The target is a quercetin dioxygenase-like cupin family protein from Bacteroidota.

Target sequence: MKQSKEFLLHKEIAVETVGNGVTRQIFGYNSQILLAKITFEKGSIGDVHQHPHVQTSYIESGKFEVMINNSKQILEKGDGFFVPGDTDHGVVCLEAGVIIDTFTPAREDFLK

Starting antibody Fv, with VH and VL each numbered sequentially: VH: EVQLQQSGPELVKPGASVKMSCKASGYTFTSGFMHWVKQKPGQGLEWIGYINPRSGSTKYNEKFKGKATLTSDKSSSTAYMELSSLTSEDSAVYYCARGYVMDYWGQGTLVTVSA VL: DIVMTQSPATLSVTPGDRVSLSCRASQSIYFSLHWYRQKSHESPRLLIKYASKLMSGIPSRFSGSGSGSDFTLSINSVEPEDVGVYYCQNQWDTPFTFGSGTKLEIK

Modelled complex:
């Protein structure tokens, strides 16, 4: 696996559609870590799923219903959440916004 | 193709227990939740609970705690529900349904409790 | 428990009619509302998840709208195959309760 550039300008990073009303931009990474910016329209969904990667996430803007394991919480700008490996999680976008996700190790499935 | 094959109908006496199965195929069994839903004849749907087959963790409708026990077996890709201390109120069709949102349902298992 | 109230209980229509089925939650459930149809002697089938997201393979004449506590399932031109009982379901908080259903019939 290669690594990203050191400086990542959002205007130069490809925007990938990853769901209805959901786009992703891949920022910095190497084999150990990856940061992604996920943009959601109101009402769009990150379906409940799991992966072995540990994830830490930050709500840059908007408002989200976040499900982790057996618990739900409404999170908004300035809040964050933590997903251990192999833990079910999903989101519902209540007000259009952006989630910053970081994974360790890198989500190689994002890097084709 | 996703399939959820449920065990056959059960005719049981009051006070007994019954254990029914839901065998999954066509997808990775441990990738999704398994819900169980009750439907009495001619009536609506009632959520019993779910099991996460990956971890074995469960969540129950409080109404069914002590009545229903949910388990699963990863090696056979099968989820189970046991109903205890049966009464006529337990006579119903019981469905399994996979996924956090119940996007695929089994054919149902009819349980009839009769003296 | 979150109570899901569906109306009407029965809806008798002619093929081609536009219909709307109502579902009201006893508290806000945001977008965590799913719609199912159960045909006679069959298992329920998920039609719409999260209020408005149509499932693959469901005809485009079906749509869902609403958020918070008031939700609507619409069929813009009813076909005979649409008969059955329609249930809404809360998935905001446990227990994940269903409404009592709306029976759709063809006259």
């Amino acid at each position: 696996m290669k690594q990203s550039k050191e400086f990542l300008l959002h205007k130069e990073i490809a925007v990938e559609t990853v769901g209805n009303g959901v786009t992703r931009q891949i920022f910095g990474y190497n084999s150990q870590i990856l940061l992604a910016k996920i943009t959601f329209e109101k009402g769009s969904i990150g379906d409940v799923h799991q992966h072995p990667h540990v994830q830490t996430s930050y709500i840059e803007s908007g408002k989200f219903e976040v499900m982790i394991n057996n618990s739900k919480q409404i999170l908004e700008k300035g809040d964050g959440f933590f997903v251990p490996g192999d833990t079910d999680h999903g989101v519902v976008c209540l007000e259009a916004g952006v989630i910053i996700d970081t994974f360790t190790p890198a989500r190689e499935d994002f890097l084709k | 193709e996703v399939q959820l094959q449920q065990s056959g109908p059960e005719l049981v006496k009051p006070g007994a227990s019954v254990k029914m199965s839901c065998k999954a195929s066509g997808y990775t069994f441990t990738s999704g939740f398994m819900h169980w839903v009750k439907q009495k004849p001619g009536q609506g749907l009632e959520w019993i609970g779910y099991i996460n087959p990956r971890s074995g963790s469960t969540k129950y409708n409080e109404k069914f705690k002590g009545k229903a026990t949910l388990t699963s077996d990863k090696s056979s890709s099968t989820a189970y529900m046991e109903l205890s201390s049966l009464t006529s109120e337990d006579s119903a069709v019981y469905y399994c349904a996979r996924g956090y949102v119940m996007d695929y349902w089994g054919q149902g298992t009819l349980v009839t409790v009769s003296a | 428990d979150i109570v899901m109230t569906q109306s009407p209980a029965t809806l008798s229509v002619t093929p081609g009619d536009r219909v709307s089925l109502s579902c009201r939650a006893s508290q806000s459930i945001y977008f965590s509302l799913h719609w199912y149809r159960q045909k006679s002697h069959e298992s329920p089938r998920l039609l719409i998840k999260y209020a408005s997201k149509l499932m693959s393979g469901i005809p485009s004449r079906f749509s869902g709208s609403g958020s918070g506590s008031d939700f609507t399932l619409s069929i813009n031109s009813v076909e005979p195959e649409d008969v059955g009982v329609y249930y809404c379901q809360n998935q905001w908080d446990t227990p994940f309760t269903f409404g009592s259903g709306t029976k759709l019939e063809i006259k």

All structures and effects on binding described here are computed predictions, not laboratory measurements.

VL Trp92→Leu is predicted to weaken binding severely. In the starting design, the first incumbent, this CDR-L3 tryptophan rests against target Glu65 and Ile74, and its backbone hydrogen-bonds to target Lys72. The mutant cannot be placed reliably on the target, perhaps because leucine covers too little of these strands.

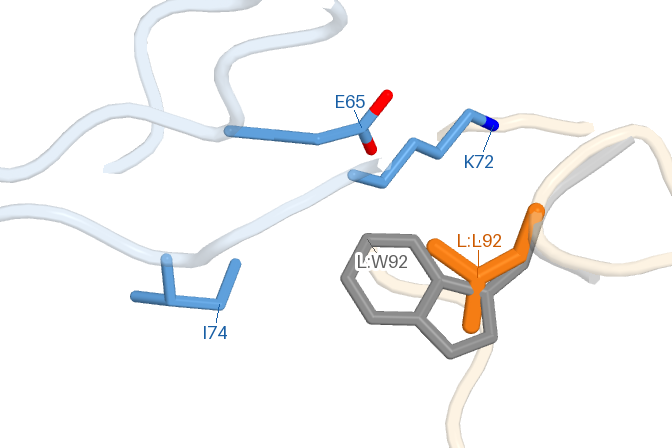
VL Trp92→Leu, laid onto the earlier pose near target Glu65, Lys72 and Ile74, with the old side chain gray, the new one orange and the target blue. In every panel, a dashed line is a polar contact in that particular model; the text goes by what most predictions agree on, which may be fewer bonds.

With VH Thr30→Asn + Tyr100→Gln, predicted binding is greatly reduced. Thr30 only grazes target Gln50, whereas Tyr100 in CDR-H3 lies against target Val48 and Met67. Polar glutamine seems a poor partner for that nonpolar pair, but the model settles on no arrangement and neither edit is isolated.

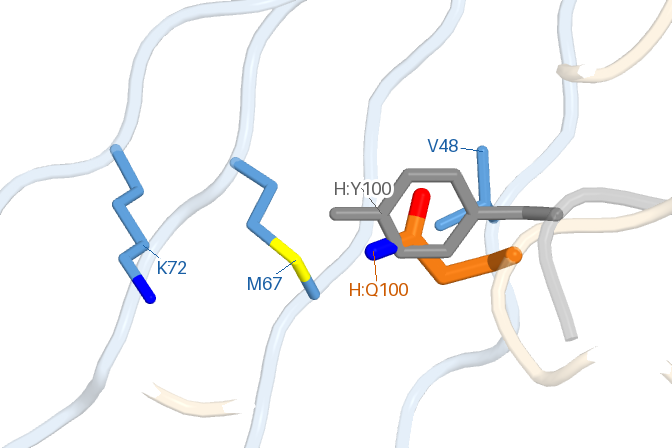
VH Tyr100→Gln beside target Val48, Met67 and Lys72.

VH Phe33→Trp is predicted to strengthen binding, and this mutant becomes the incumbent. Phenylalanine in CDR-H1 merely leans on Asp88 in a target loop, whereas tryptophan hydrogen-bonds to it. The indole NH probably accounts for the gain, giving the carboxylate a donor while the position stays aromatic.

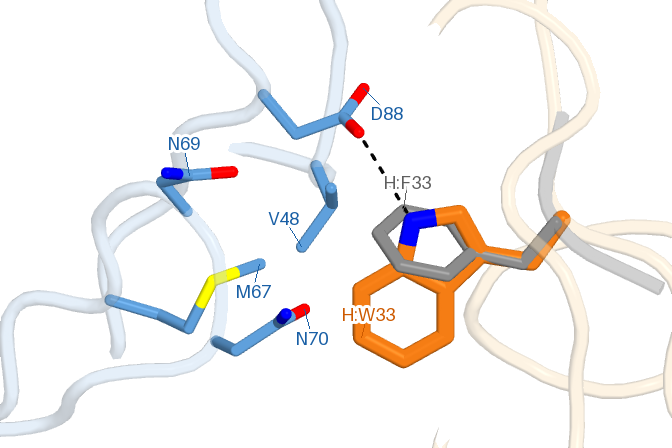
VH Phe33→Trp with target Asp88, Asn69, Asn70, Val48 and Met67.

Made on the Trp33 incumbent, VH Tyr50→Lys + VL Ser32→Met is predicted to be very harmful. VH Tyr50 hydrogen-bonds to target Asn70, and VL Ser32 to target Glu65. Methionine cannot replace serine's hydroxyl, and lysine exchanges a rigid ring for a flexible, charged chain. Either could explain why no dependable complex emerges.

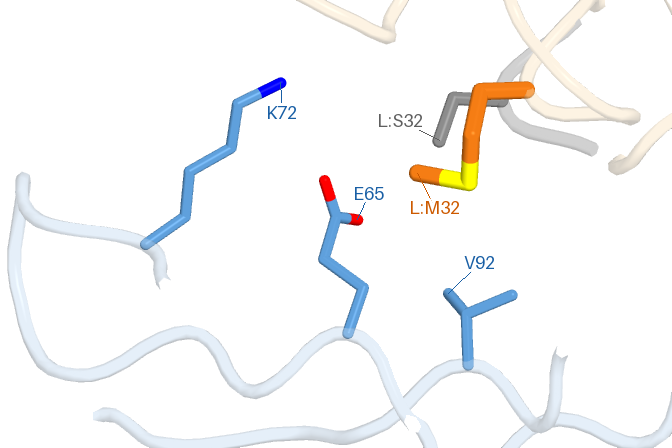
VL Ser32→Met near target Glu65, Lys72 and Val92.

Predicted binding is sharply reduced by VH Ser31→Arg + VL Tyr50→Ile. VH Ser31 lies at the edge of target Gln50, while VL Tyr50 in CDR-L2 covers target Ile45 and Val92. Isoleucine is hydrophobic but may be too short to span both. The mutant's position is uncertain, so its contacts cannot be read.

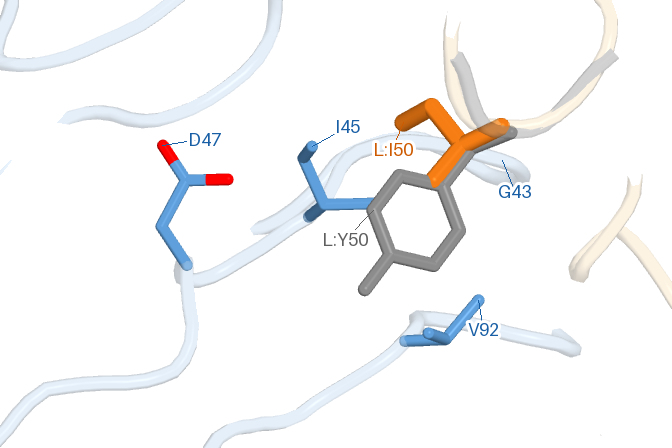
VL Tyr50→Ile, laid onto the earlier pose near target Gly43, Ile45, Asp47 and Val92.

The pair VH Tyr50→Leu + VL Tyr30→Met is predicted to weaken binding markedly. Leucine cannot form the hydrogen bond to target Asn70, and methionine may cover target Ile74 and Leu94 less firmly than the flat ring of CDR-L1 Tyr30. No trustworthy complex is available to separate these possibilities.

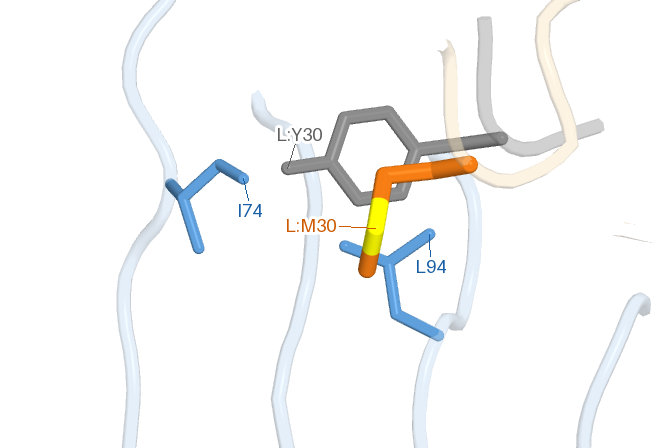
VL Tyr30→Met beside target Ile74 and Leu94.

For VH Arg54→Trp + Tyr100→Phe, predicted binding is heavily reduced. Arg54 in CDR-H2 lies along target Gln50 and forms a salt bridge with target Asp88. In this incumbent, Tyr100 also hydrogen-bonds to target Lys72. The edits remove a charge and a hydroxyl, and either loss might be why the mutant has no settled placement.

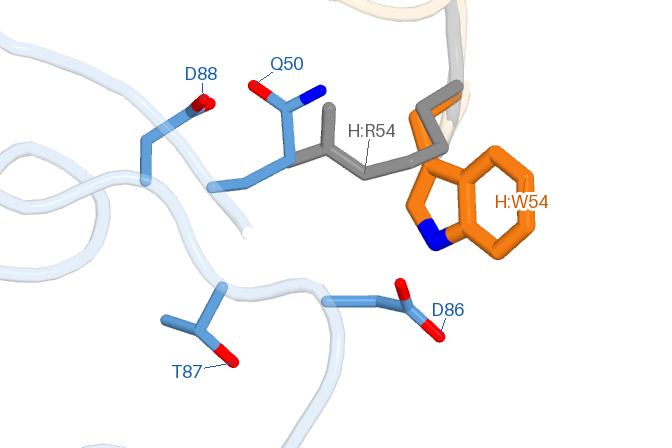
VH Arg54→Trp, laid onto the earlier pose near target Gln50, Asp86, Thr87 and Asp88.

VL Tyr30→Arg + Tyr50→Asn is predicted to be strongly harmful. These tyrosines cover target Ile74 and Leu94, and Ile45 and Val92, respectively. Charged and polar replacements probably suit this hydrophobic surface badly, although no reliable structure shows how they would sit.

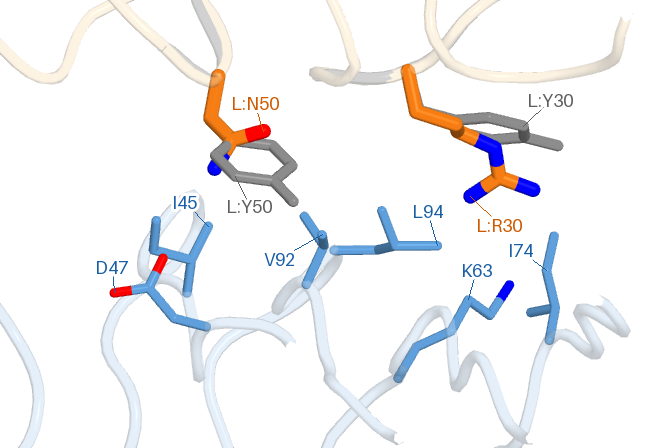
VL Tyr30→Arg + Tyr50→Asn, laid onto the earlier pose near target Ile45, Ile74, Val92 and Leu94.

On its own, VH Ser31→Arg is predicted to weaken binding. Arginine presses against target Gln50, which serine only brushes, so the added contact does not explain the result. The loss is smaller than when this edit accompanies VL Tyr50→Ile, suggesting that the isoleucine carries a cost of its own.

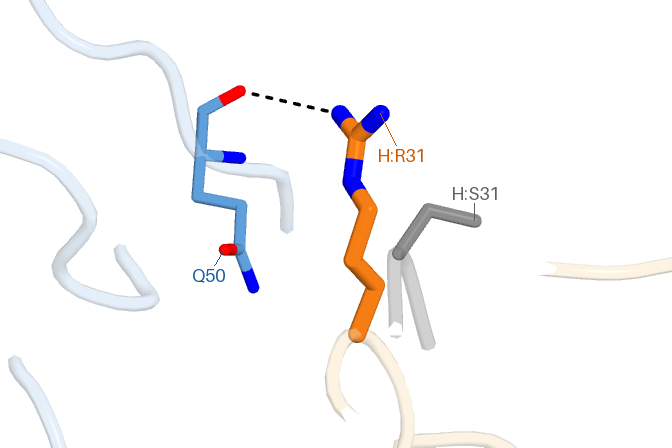
VH Ser31→Arg beside target Gln50.

Predicted binding is much reduced with VL Phe31→Ile + Trp92→Tyr. Phe31 in CDR-L1 reaches target Lys42, Gly43, Val92 and Leu94, of which isoleucine retains only Val92. Tyr92 keeps the contact with target Glu65 and the backbone bond to Lys72 but loses Ile74. Both edits shrink the covered surface, a plausible source of the loss.

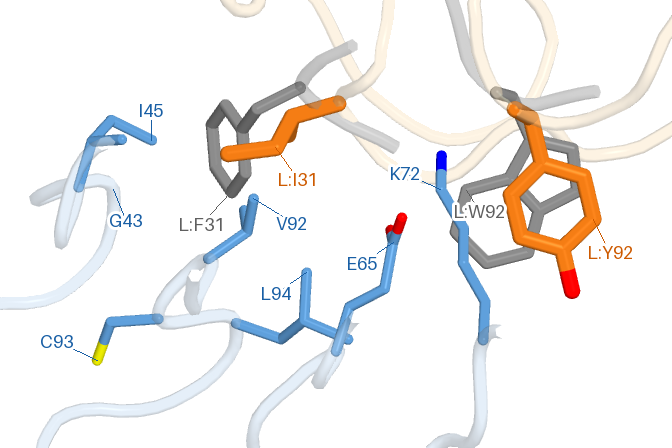
VL Phe31→Ile + Trp92→Tyr with target Gly43, Glu65, Lys72, Val92 and Leu94.

VH Arg54→Lys is predicted to be harmful. Lysine hydrogen-bonds to target Gln50 and shifts the salt bridge from target Asp88 to Asp86. Positive charge alone therefore seems insufficient, and arginine's longer reach and broad guanidinium may matter for engaging Asp88.

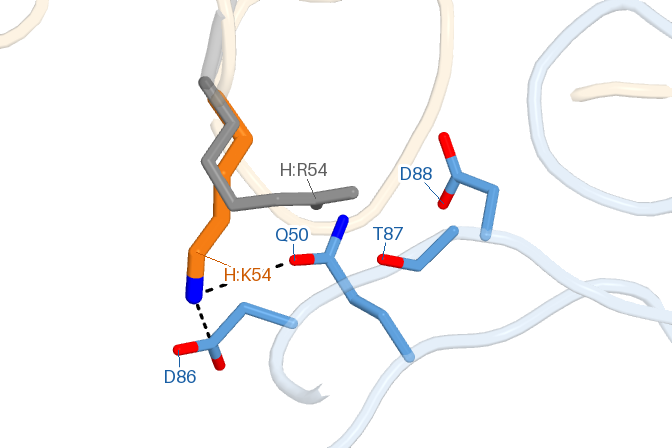
VH Arg54→Lys with target Gln50, Asp86, Thr87 and Asp88.

The mutant VH Tyr50→Phe + Tyr100→Arg is predicted to weaken binding substantially. Phenylalanine lacks a hydroxyl for target Asn70, while arginine would bring positive charge near target Lys72 and remove the ring from Val48 and Met67. These remain inferences, since the complex is poorly defined.

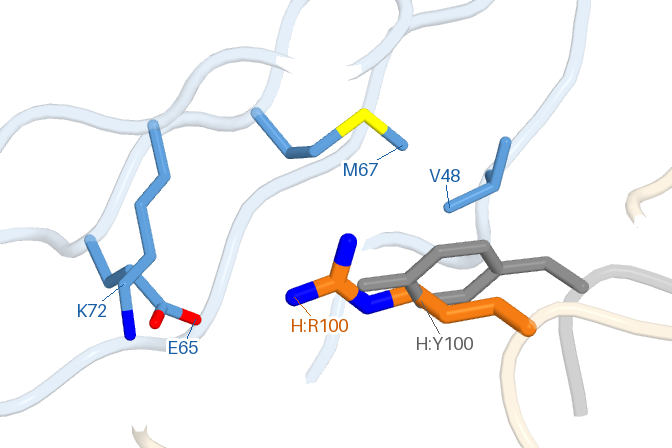
VH Tyr100→Arg near target Val48, Glu65, Met67 and Lys72.

With VH Thr30→Phe, predicted binding is severely reduced. Threonine only skims target Gln50, and phenylalanine makes no consistent contact with the target. The contacts do not account for so large an effect.

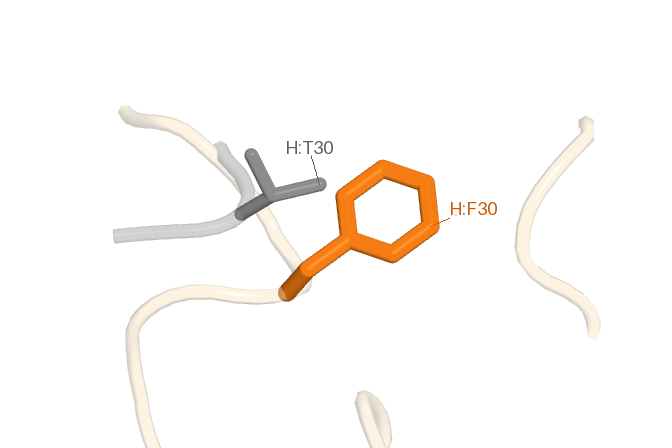
VH Thr30→Phe, with no target residue close enough to be drawn.

VH Ser57→Asp + VL Phe31→Ile leaves predicted binding essentially unchanged, and the incumbent stays. VH position 57 trades a glancing contact with target Asn70 for one with Asn69, and VL Ile31 again touches only target Val92. Unless Asp57 compensates, isoleucine is tolerated, which points to VL Trp92→Tyr as the main liability in the earlier pairing.

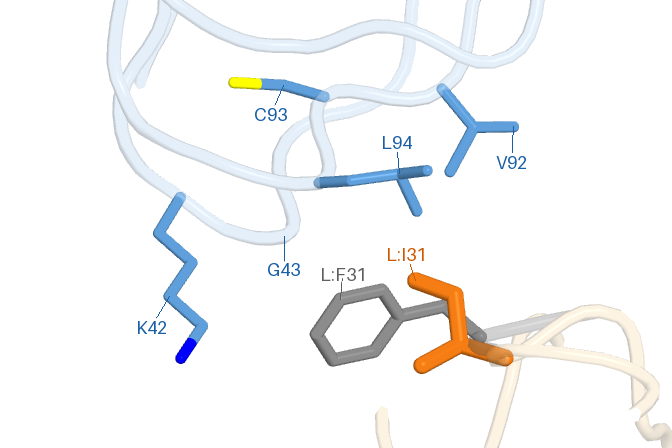
VL Phe31→Ile with target Lys42, Gly43, Val92 and Leu94.

VH Thr30→Leu is predicted to be harmless, though not helpful enough to be kept. Like phenylalanine, leucine has no lasting target contact here. Their different outcomes may reflect how CDR-H1 accommodates each shape, but the contacts offer no evidence.

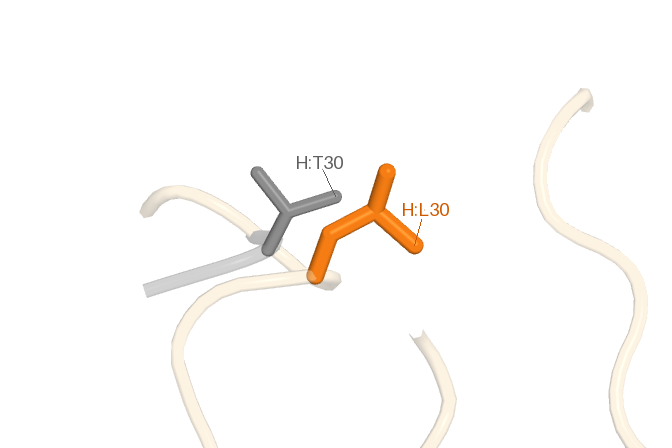
VH Thr30→Leu, with no target residue near enough to show.

VH Tyr100→Trp is predicted to weaken binding greatly. Tryptophan still lies against target Val48 and Met67 but loses the hydrogen bond to Lys72. Elsewhere, VH Trp33 gives up its hydrogen bond to target Asp88 and simply rests on Asp88 and Asn69, while VH Ser57 gains a bond to target Asn70. The larger ring apparently disturbs neighbouring interactions as well as its own.

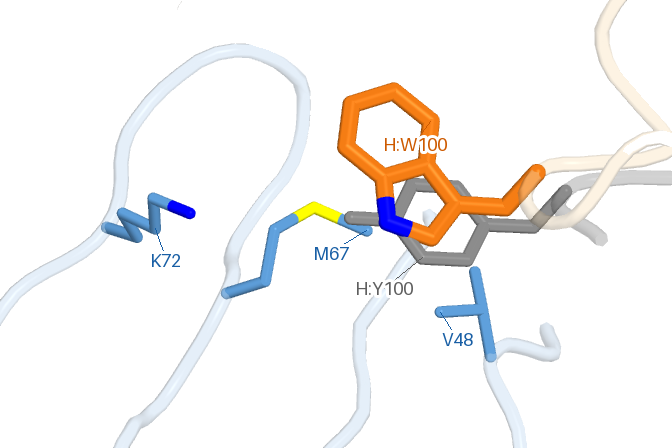
VH Tyr100→Trp beside target Val48, Met67 and Lys72.

Predicted binding is drastically reduced by VH Arg54→Asn. Short, neutral asparagine cannot reproduce the salt bridge to target Asp88, and the model finds no convincing placement. Asparagine fares worse than lysine, suggesting that charge and reach both contribute.

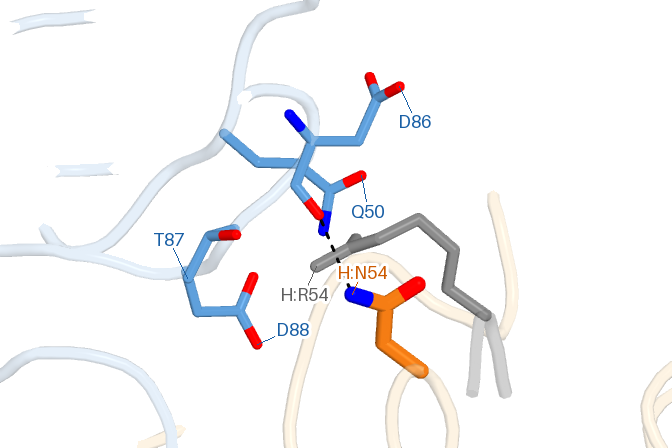
VH Arg54→Asn near target Gln50, Asp86, Thr87 and Asp88.

With VL Phe31→Leu + Lys53→Asn, predicted binding is improved, and both edits enter the incumbent. Leu31 keeps target Val92 and Leu94 while releasing Lys42 and Gly43. In CDR-L2, Lys53 scarcely meets target Gly43 and Ser44, whereas Asn53 hydrogen-bonds to the Gly43 backbone and rests on Ile45. A compact amide may fit this strand better, although neither edit can be credited alone. The gain comes despite losing the bond between VH Tyr50 and target Asn70.

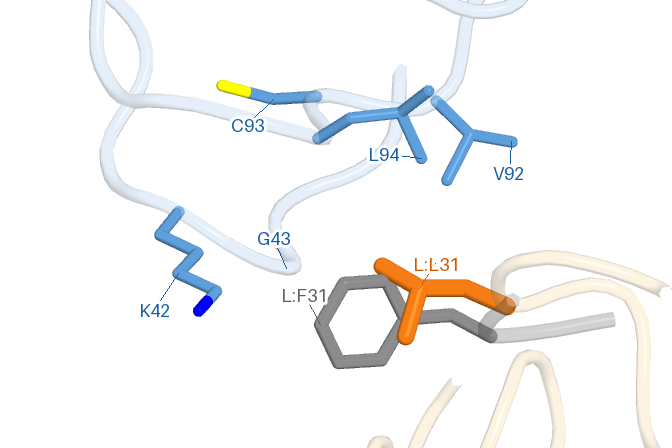
VL Phe31→Leu with target Lys42, Gly43, Val92 and Leu94.

The best design overall carries VH Phe33→Trp + VL Phe31→Leu + VL Lys53→Asn. Its predicted binding is greatly improved over the start, and its interface is modelled with confidence.

Its sequence is: VH: EVQLQQSGPELVKPGASVKMSCKASGYTFTSGWMHWVKQKPGQGLEWIGYINPRSGSTKYNEKFKGKATLTSDKSSSTAYMELSSLTSEDSAVYYCARGYVMDYWGQGTLVTVSA VL: DIVMTQSPATLSVTPGDRVSLSCRASQSIYLSLHWYRQKSHESPRLLIKYASNLMSGIPSRFSGSGSGSDFTLSINSVEPEDVGVYYCQNQWDTPFTFGSGTKLEIK

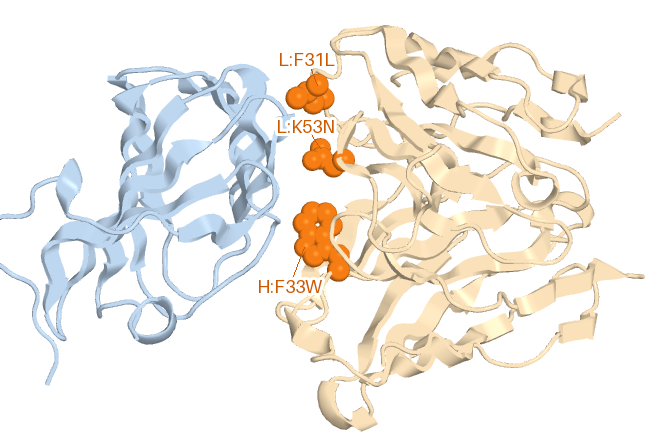
The whole final complex, with the target pale blue, the binder pale orange and the side chains that differ from the start as orange spheres.

Against this target, the predictions favor hydrophobic cover over the strands, bordered by well-placed polar groups. VL Tyr30, Tyr50 and Trp92 lay rings across target Ile45, Ile74, Val92 and Leu94, while VL position 31 accepts a smaller leucine. Around them, VL Ser32 offers a hydroxyl to target Glu65, VL Asn53 bonds to the target Gly43 backbone, and framework VL Lys49 pairs with target Asp47. The backbones of VL Gln91 and Trp92 hold target Lys72.

For VH, the predictions favor donors and a long, positive side chain around target Asp88, supplied by Trp33, Asn52 and Arg54. They also favor tyrosine at VH position 100, with its ring on target Val48 and Met67 and its hydroxyl at Lys72. They argue against replacing VH Arg54, VH Tyr100 or VL Trp92, even with similar residues, and against phenylalanine at VH 30 or arginine at VH 31. Replacing VL Tyr30, Ser32 or Tyr50, or VH Tyr50, also looks risky, though that evidence comes only from paired edits.